# Shaping a minibinder against a MarR family regulator

The starting design is a 75-residue minibinder with three helices and a tail, modelled against a MarR family winged helix-turn-helix transcriptional regulator from Nocardioides panacihumi.

Target sequence: MDTHTTDAAADAFITASRALVGMAIRSIDTVAETITVAQHRVLVLLAARGPQTIGDVAAELAVNPSNATRHCERLSRLGLVAKQRSASDARIVEVSLSRDGKLLLDTVTDARRREVRAVLDRMGSRRAAEVTQALSAFSQAAREVEDAHWATTPW

Starting design: MSIAERYLEKLMKLLVNSDIRLSDAVEKIIKEFEEEARSEGLDVDEEVADFELYLAFGLAYLDGKYFFRSSSSSN

Predicted complex (target, then binder):
């Protein structure tokens, strides 16, 4: 593939990625009346990693412990996380995602899916199927590049 | 460090330190980024394209694509 063809494909991908960025921004904003972006990130962490200490939350979000405590307290008051003290050390507070917290995260995911579906519907079913094939191939190739970059393990 | 990297950091700090909506924060940061790029005589369109790639990374982080390793303390 020559340089001109590769540049054109890269430009098309970058253009498409901007639409996806816009969709992501709008999906997160669908819950902005309920929680802040930082609080959304806390819920995402808990969904992915299970229960975390306040120290774990602070470290993952790169915020100080008092900031992490404040976010988790707000989320607890909203019923989106459960807080409890560790059985082994009462000075340690652990937080976990509640059912309502998971449901709130699901609304963000559902909003993004609706936006993507709307675009696919405008393309028609044939073109949407072609997009699926192309994006699957791209995603697999992107994963292989990432694996090659990290193939210097076990060091 | 590139102007794009500085403004991604500025965006993340804005989001952590305020209740601003994500869309409003992004709009504010892009406007400031464009003003700085223009004042430094940079190609604004090229610099915005670079910033949009960093923005995609920041959103992937916010969506939970990336995490610091913070599992067991027994590591």
């Amino acid at each position: 593939m020559d340089t001109h063809t590769t540049d054109a494909a890269a430009d098309a991908f970058i253009t498409a990625s901007r639409a996806l960025v816009g969709m992501a921004i709008r999906s997160i904003d669908t819950v902005a009346e309920t929680i802040t972006v930082a609080q959304h990130r806390v819920l995402v962490l808990l969904a992915a990693r299970g229960p975390q200490t306040i120290g774990d939350v602070a470290a993952e979000l790169a915020v100080n412990p008092s900031n992490a405590t404040r976010h988790c307290e707000r989320l607890s008051r909203l019923g989106l996380v459960a807080k409890q003290r560790s059985a082994s050390d009462a000075r340690i507070v652990e937080v976990s995602l509640s059912r309502d917290g998971k449901l709130l995260l699901d609304t963000v995911t559902d909003a993004r899916r609706r936006e993507v579906r709307a675009v696919l519907d405008r393309m028609g079913s044939r073109r949407a199927a072609e997009v699926t094939q192309a994006l699957s191939a791209f995603s697999q190739a992107a994963r292989e590049v990432e694996d090659a970059h990290w193939a210097t393990t076990p060091w | 460090m590139s102007i794009a990297e500085r403004y991604l950091e500025k965006l993340m700090k804005l989001l952590v330190n305020s209740d601003i909506r994500l869309s409003d924060a992004v709009e504010k940061i892009i406007k400031e980024f464009e003003e700085e790029a223009r004042s430094e005589g940079l190609d604004v369109d090229e610099e915005v394209a670079d910033f949009e790639l960093y923005l995609a990374f920041g959103l992937a982080y916010l969506d939970g694509k990336y995490f610091f390793r913070s599992s067991s303390s027994s590591n």

The binder's second and third helices lie against the target helix bearing V21, I25 and D29. Its first helix meets target V37 and V63, and its tail runs past target R41 and E60. All structures and binding outcomes here come from computer prediction, and none has been measured experimentally.

Each candidate applies one or more swaps to the reference, meaning the best design so far, and is compared with it. Swap positions always belong to the binder.

## The second helix and the surrounding contacts

What does L to W at position 22 do? This leucine in the second helix rests against target I25 and I28, and its backbone hydrogen-bonds to D29. Predicted binding is far weaker, and the binder can no longer be placed with confidence. Tryptophan is probably too bulky for the space.

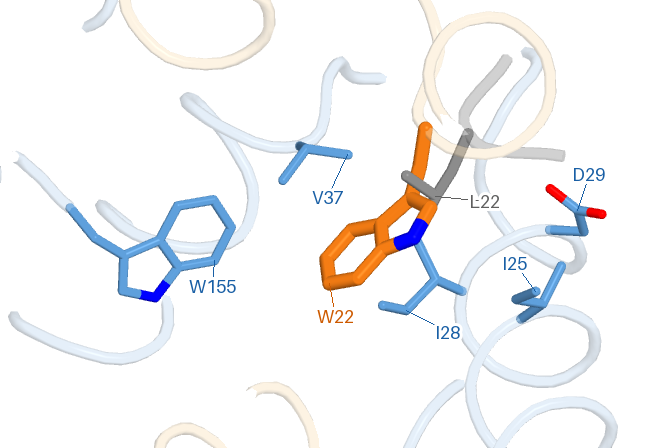
L to W at position 22 near target I25, I28 and D29, with the old side chain gray, the new one orange and target residues blue. Each close-up shows one of several predicted models, with close polar atoms joined by dashes; some don't hold up in repeat predictions, and the text doesn't count them.

How about Y to F at position 61, G to R at 64 and F to L at 68? In the third helix, Y61 lies against target R41 and hydrogen-bonds to R41 and E60. Beyond it, G64 grazes target R41 and V44, while F68 leans on E60 and bonds to it through the backbone. The set is predicted to destabilize the complex greatly, leaving no reliable pose. The lost hydroxyl or a new positive charge near target R41 could be responsible.

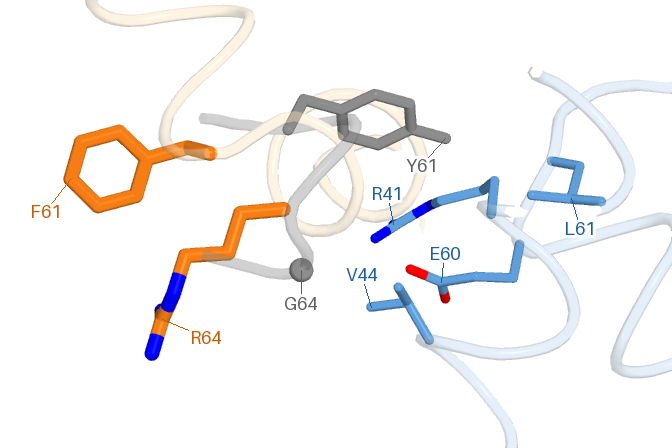
Y to F at position 61 and G to R at 64, overlaid on the reference pose near target R41, V44 and E60.

What follows from L to M at position 15, L to R at 59 and D to G at 63? L15, in the first helix, touches target V37. In the third, L59 covers target V21 and I25, and D63 forms a salt bridge with R112. The predicted effect is strongly negative, with the placement uncertain. Putting a charge on a hydrophobic patch is a plausible cause, though the swaps cannot be separated.

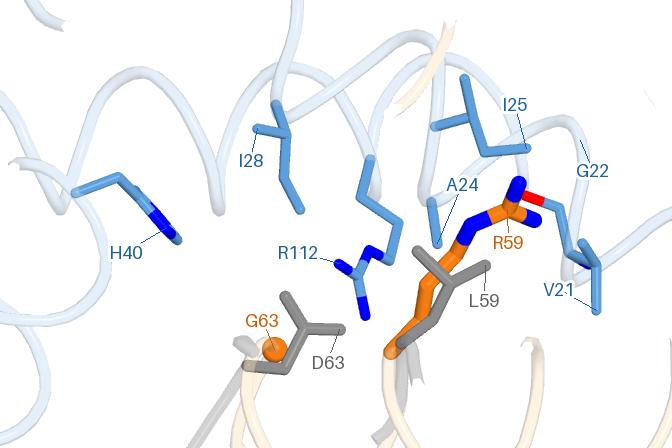
L to R at position 59 and D to G at 63, overlaid on the reference pose near target V21, I25 and R112.

Does L to Y at position 22 suit the leucine's spot on target I25 and I28? This candidate is far inferior by the score and has no dependable pose. Together with the tryptophan result, that suggests large aromatic rings do not fit here.

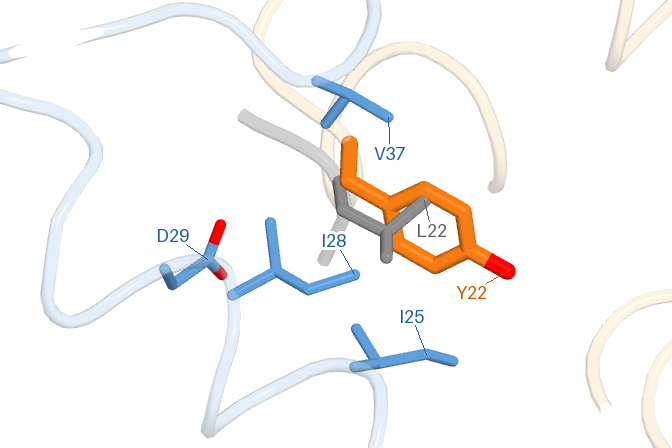
L to Y at position 22, beside target I25, I28 and D29.

## The connecting loop and the tail

What comes of D to W at position 19, G to W at 64, F to N at 68 and S to Y at 70? D19, in the loop after the first helix, touches target T36. G64 skims target R41 and V44, F68 holds E60, and S70 brushes R49. Predicted binding drops sharply, and no clear arrangement emerges. The added rings may crowd the loops, but no single swap can be blamed.

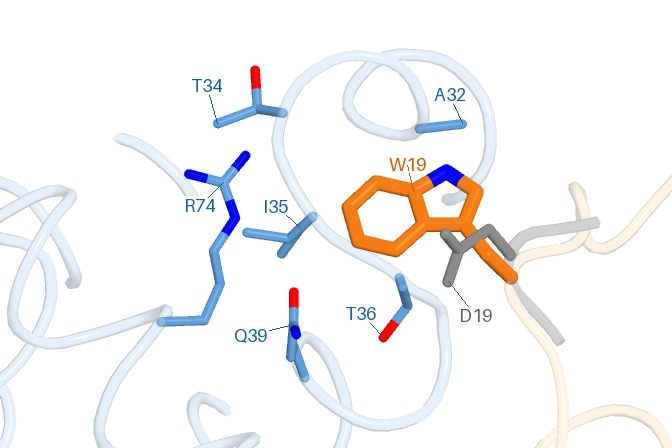
D to W at position 19, near target T34, I35 and T36.

How does the complex take V to N at position 16, L to W at 59, F to E at 67 and F to R at 68? V16, in the first helix, meets target V63, and L59 covers V21 and I25. F67 spreads across target R41, L45, A48, R49 and E60, with F68 also on E60. These swaps are predicted to destabilize it severely, and the pose becomes unreliable. Trading several hydrophobic side chains for polar ones may remove too much packing.

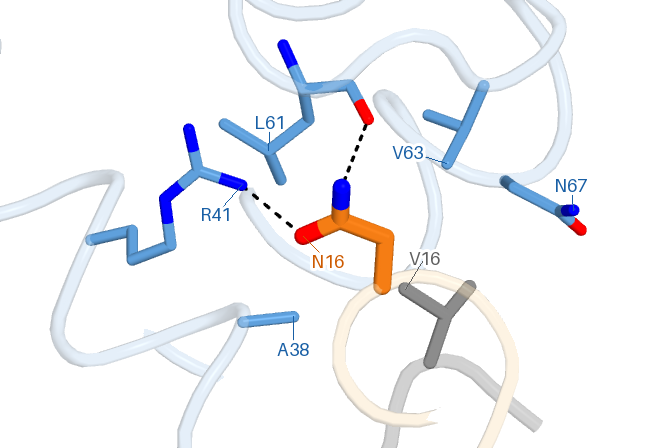
V to N at position 16, near target A38, L61 and V63.

What about R to G at position 21? This loop arginine lies along target D29 and A32, hydrogen-bonds to the D29 backbone and pairs with E33. The predicted effect is heavily negative, with no trustworthy placement. Glycine gives up the side-chain contacts and may also loosen the turn into the second helix.

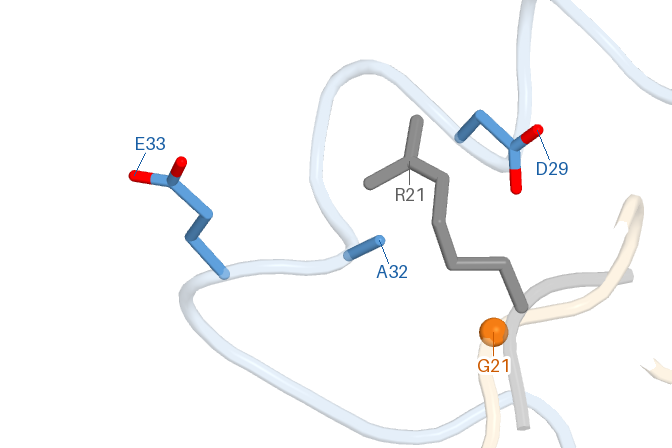
R to G at position 21, next to target D29, A32 and E33.

## The third helix near target R18

What happens with E to G at position 52, where a third-helix glutamate rests on target R18 and forms a salt bridge with it? Predicted binding is essentially unchanged. Glycine makes no lasting target contact, so the bridge apparently contributes little, as is common for charge pairs exposed to water.

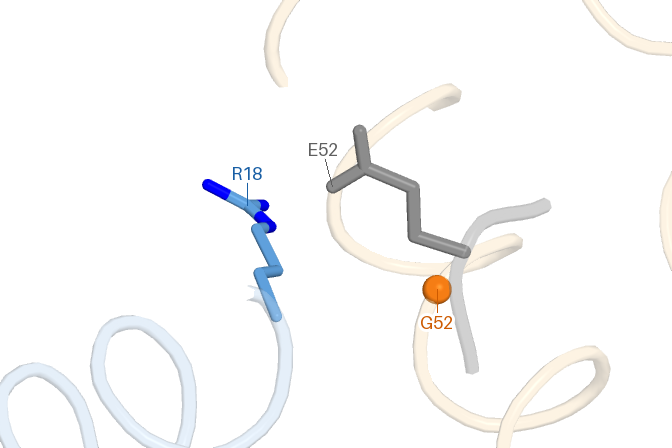
E to G at position 52, opposite target R18.

And if that same partner of target R18 is changed from E to F at position 52? The swap is predicted to stabilize the complex, and this candidate becomes the reference. The ring lies against target R18 and also reaches V21. It likely extends the hydrophobic contact, covering surface that neither glutamate nor glycine does.

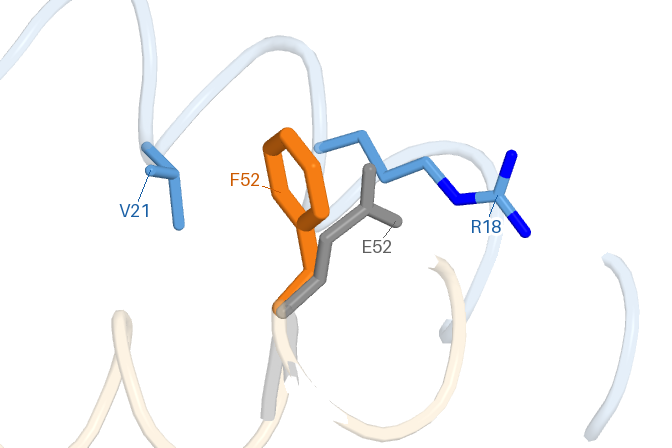
E to F at position 52, with target R18 and V21.

## Across the binding face

With F52 in place, what do R to I at position 21, L to K at 55 and F to I at 57 bring? R21 touches target A32 and pairs with E33. In the third helix, L55 sits on target V21 and F57 on W155. The candidate is much inferior by the score, and its position is unresolved. A lysine facing hydrophobic V21 is one suspect among the three.

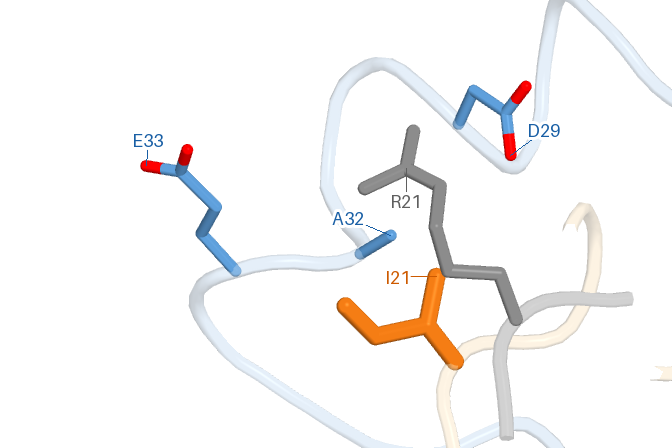
R to I at position 21, near target D29, A32 and E33.

How do L to Y at position 55, R to D at 69 and S to W at 70 fare? L55 contacts target V21, while in the tail R69 makes a backbone hydrogen bond to R49 and S70 just reaches it. Predicted binding is much weaker, without a convincing pose. Tyrosine might crowd V21, though the tail swaps could matter as much.

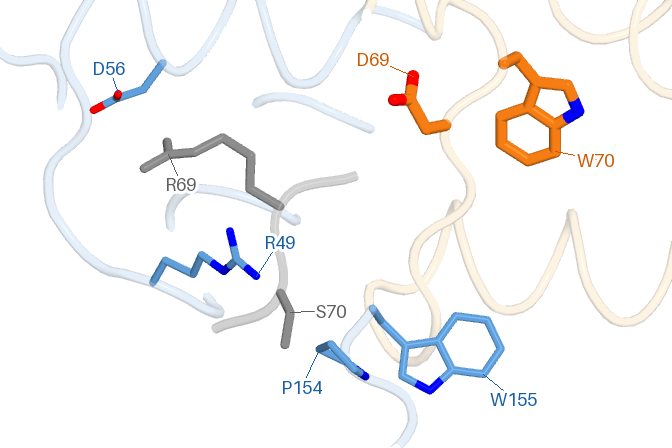
R to D at position 69 and S to W at 70, overlaid on the reference pose near target R49, D56 and W155.

What is the effect of R to H at position 21, L to V at 22, S to L at 23 and R to H at 69? R21 meets target A32 and E33, and L22 sits on I25 and I28. The backbones of L22 and S23 hydrogen-bond to target D29, as does the serine side chain, and R69 bonds to R49. The predicted effect is very negative, and the binder finds no definite position. Leucine cannot replace the serine's hydroxyl, so disruption around D29 is a reasonable guess.

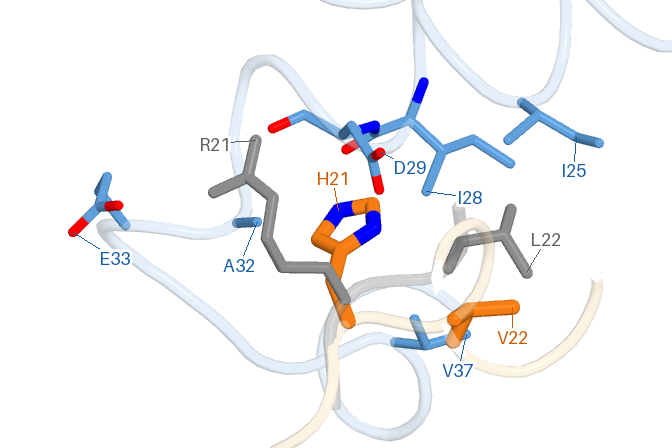
R to H at position 21 and L to V at 22, overlaid on the reference pose near target I25, I28, D29 and E33.

What does F to G at position 67 mean for the tail, whose ring spans target R41, L45, A48, R49 and E60? It is predicted to destabilize the complex. Glycine keeps no stable contact and the binder shifts: Y61 loses its hydrogen bonds to target R41 and E60, and L62 leaves V37, although M12 gains a contact with target W155. In this design, the ring seems to steady the neighbouring helix.

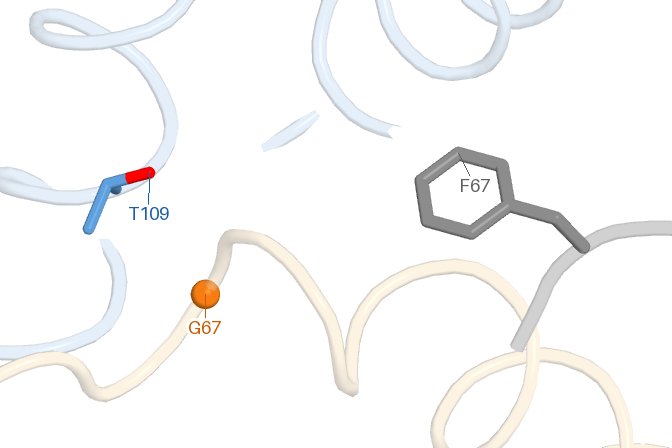
F to G at position 67, with the reference binder overlaid on the new pose and target T109 drawn.

## The surface around target I25 and V37

How does V to W at position 26 play out, where a second-helix valine touches target I25? Predicted binding falls steeply, and the pose is left in doubt. There is probably too little room between the helices for so large a side chain.

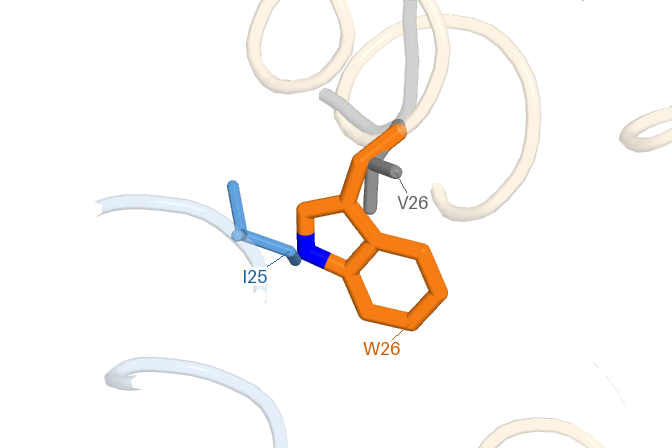
V to W at position 26, facing target I25.

What about V to Y at position 26, L to S at 55 and S to E at 71? V26 and L55 contact target I25 and V21 respectively, and S71 in the tail glances off R49. By the score this candidate is far inferior, and it cannot be positioned reliably. Tyrosine may crowd the site as tryptophan seems to, while serine would leave V21 less covered.

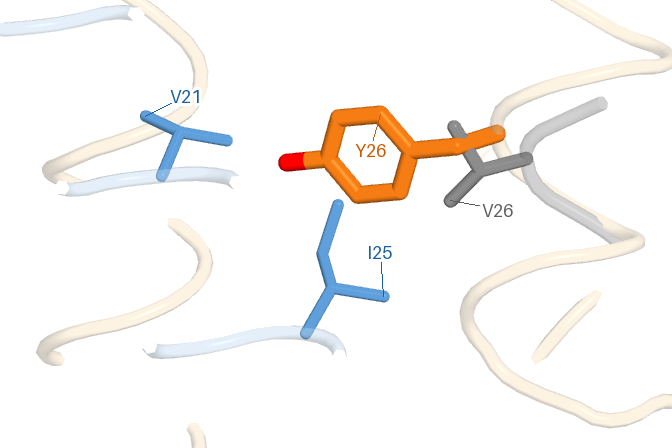
V to Y at position 26, near target V21 and I25.

What results from L to D at position 62, a third-helix residue resting on target V37? The swap is predicted to destabilize the complex badly, and no credible pose remains. A carboxylate would have to shed water against a nonpolar surface, which likely explains the loss.

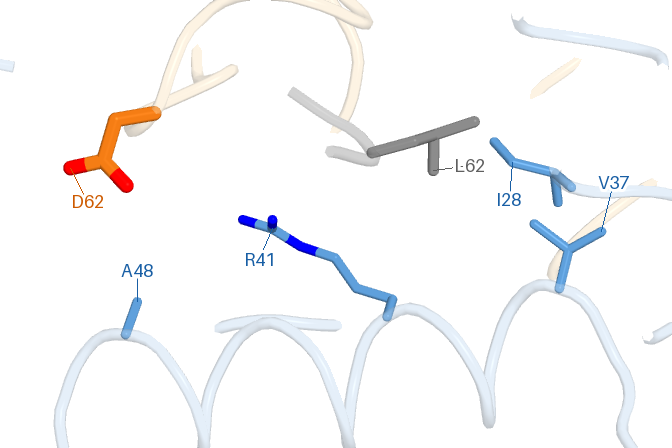
L to D at position 62, overlaid on the reference pose near target I28, V37 and R41.

## The tail and the ends of the first and third helices

What does F to A at position 68 do, given that this tail residue lies on target E60 and bonds to it through the backbone? Predicted binding is weaker. Alanine has no persistent contact, L59 comes off target I25, Y61 loses its backbone bond to R41, and L62 moves from V37 to R41. The ring may help keep the third helix seated.

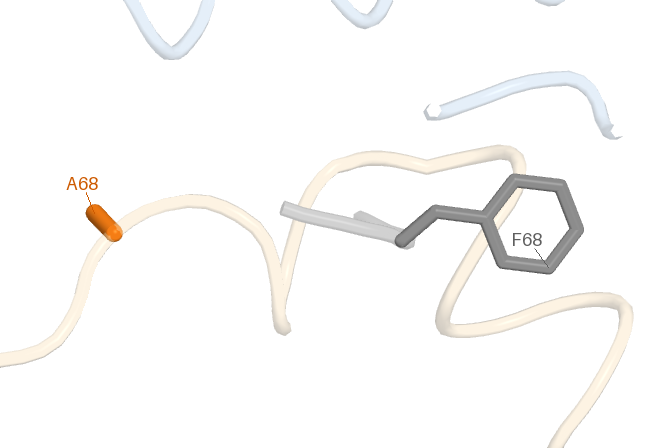
F to A at position 68, with the reference binder overlaid on the new pose and no target residue near enough to draw.

How do V to M at position 16, Y to W at 61 and R to K at 69 work together? V16 touches target V63, Y61 lies on R41 and bonds to R41 and E60, and the R69 backbone bonds to R49. The predicted effect is strongly positive, making this the new reference.

M16 now reaches target V37, A38 and L61, and its neighbour N17 gains a hydrogen bond to target N67. W61 keeps the packing and backbone bond with R41 and hydrogen-bonds to E60, while K69 only skims target W150 and A151. Methionine's reach and tryptophan's broad, hydrogen-bonding ring could both help, but neither is tested alone.

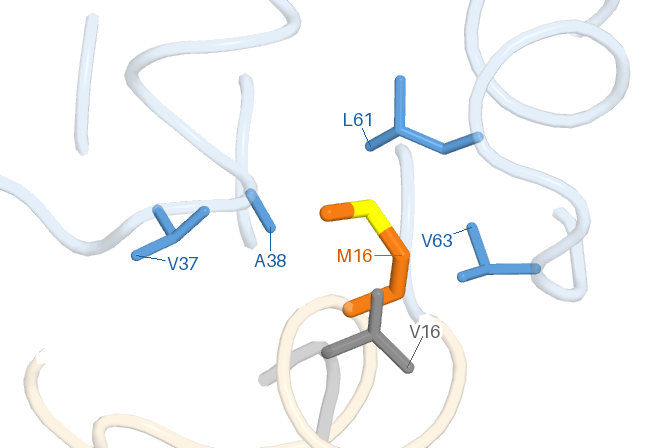
V to M at position 16, among target V37, A38, L61 and V63.

On that background, what comes of R to K at position 21, L to I at 59, D to L at 63 and Y to D at 66? R21 contacts target D29 and A32 and pairs with E33, and L59 covers V21 and I25. D63 pairs with target R112, and Y66 in the tail makes a backbone bond to R41. The candidate is superior by the score and takes over as the reference.

The pose shifts. K21 stays on target D29 and A32 without the salt bridge, I59 keeps I25, and L63 nestles against A24, I28 and R112. D66 has no regular contact, and F67 leaves target R41, L45 and A48. The hydrophobic packing at 63 may outweigh these losses, though the credit belongs to the group.

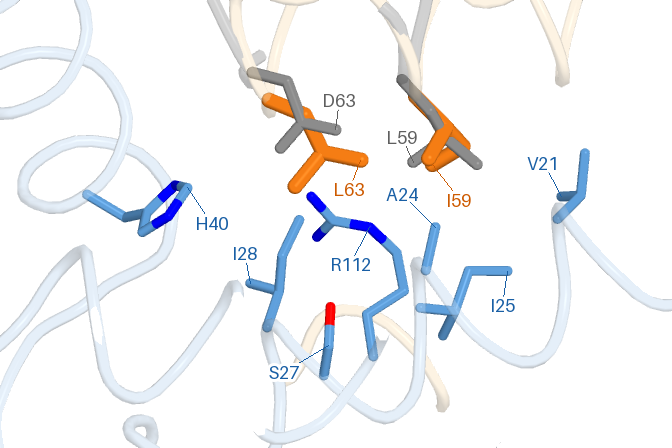
D to L at position 63 and L to I at 59, near target A24, I25, I28 and R112.

## What the target wants

That candidate is the best overall, with a confidently modelled interface and far stronger predicted binding than the start. It carries M16, K21, F52, I59, W61, L63, D66 and K69.

Final design: MSIAERYLEKLMKLLMNSDIKLSDAVEKIIKEFEEEARSEGLDVDEEVADFFLYLAFGIAWLLGKDFFKSSSSSN

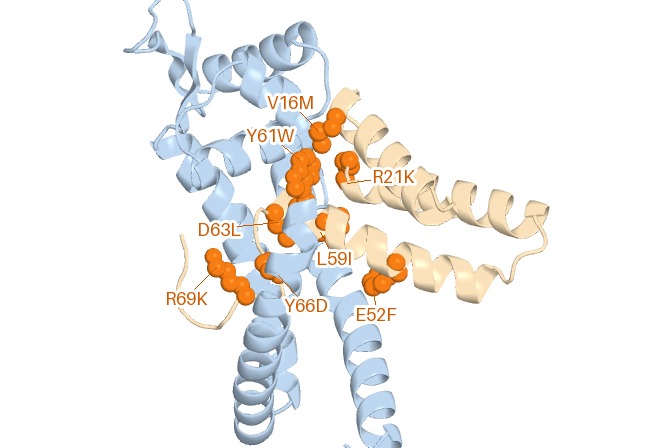
The final complex, with the target pale blue, the binder pale orange and side chains that differ from the start as orange spheres.

The predictions favor hydrophobic cover over target V21, A24, I25, I28 and V37, supplied by medium-sized aliphatic side chains at binder positions 15, 22, 26, 55, 59, 62 and 63. They disfavor large rings at 22 and 26 and aspartate at 62. Charges at 55 and 59 also look risky, although those appear only alongside other swaps.

At the rim, they favor phenylalanine at 52 over target R18 and V21 and, as a combination, methionine at 16 by target A38 and L61 with tryptophan at 61 by R41 and E60. The favored designs keep a long, basic side chain at 21 and the hydrogen bonds from 22 and 23 to target D29. The starting salt bridges to target R18, E33 and R112 all appear replaceable.

Stripping side chains from 21, 67 or 68 is best avoided, though the tail's role depends on the pose: F68 ends up against target F138 and A142, and F67 loses its earlier footing.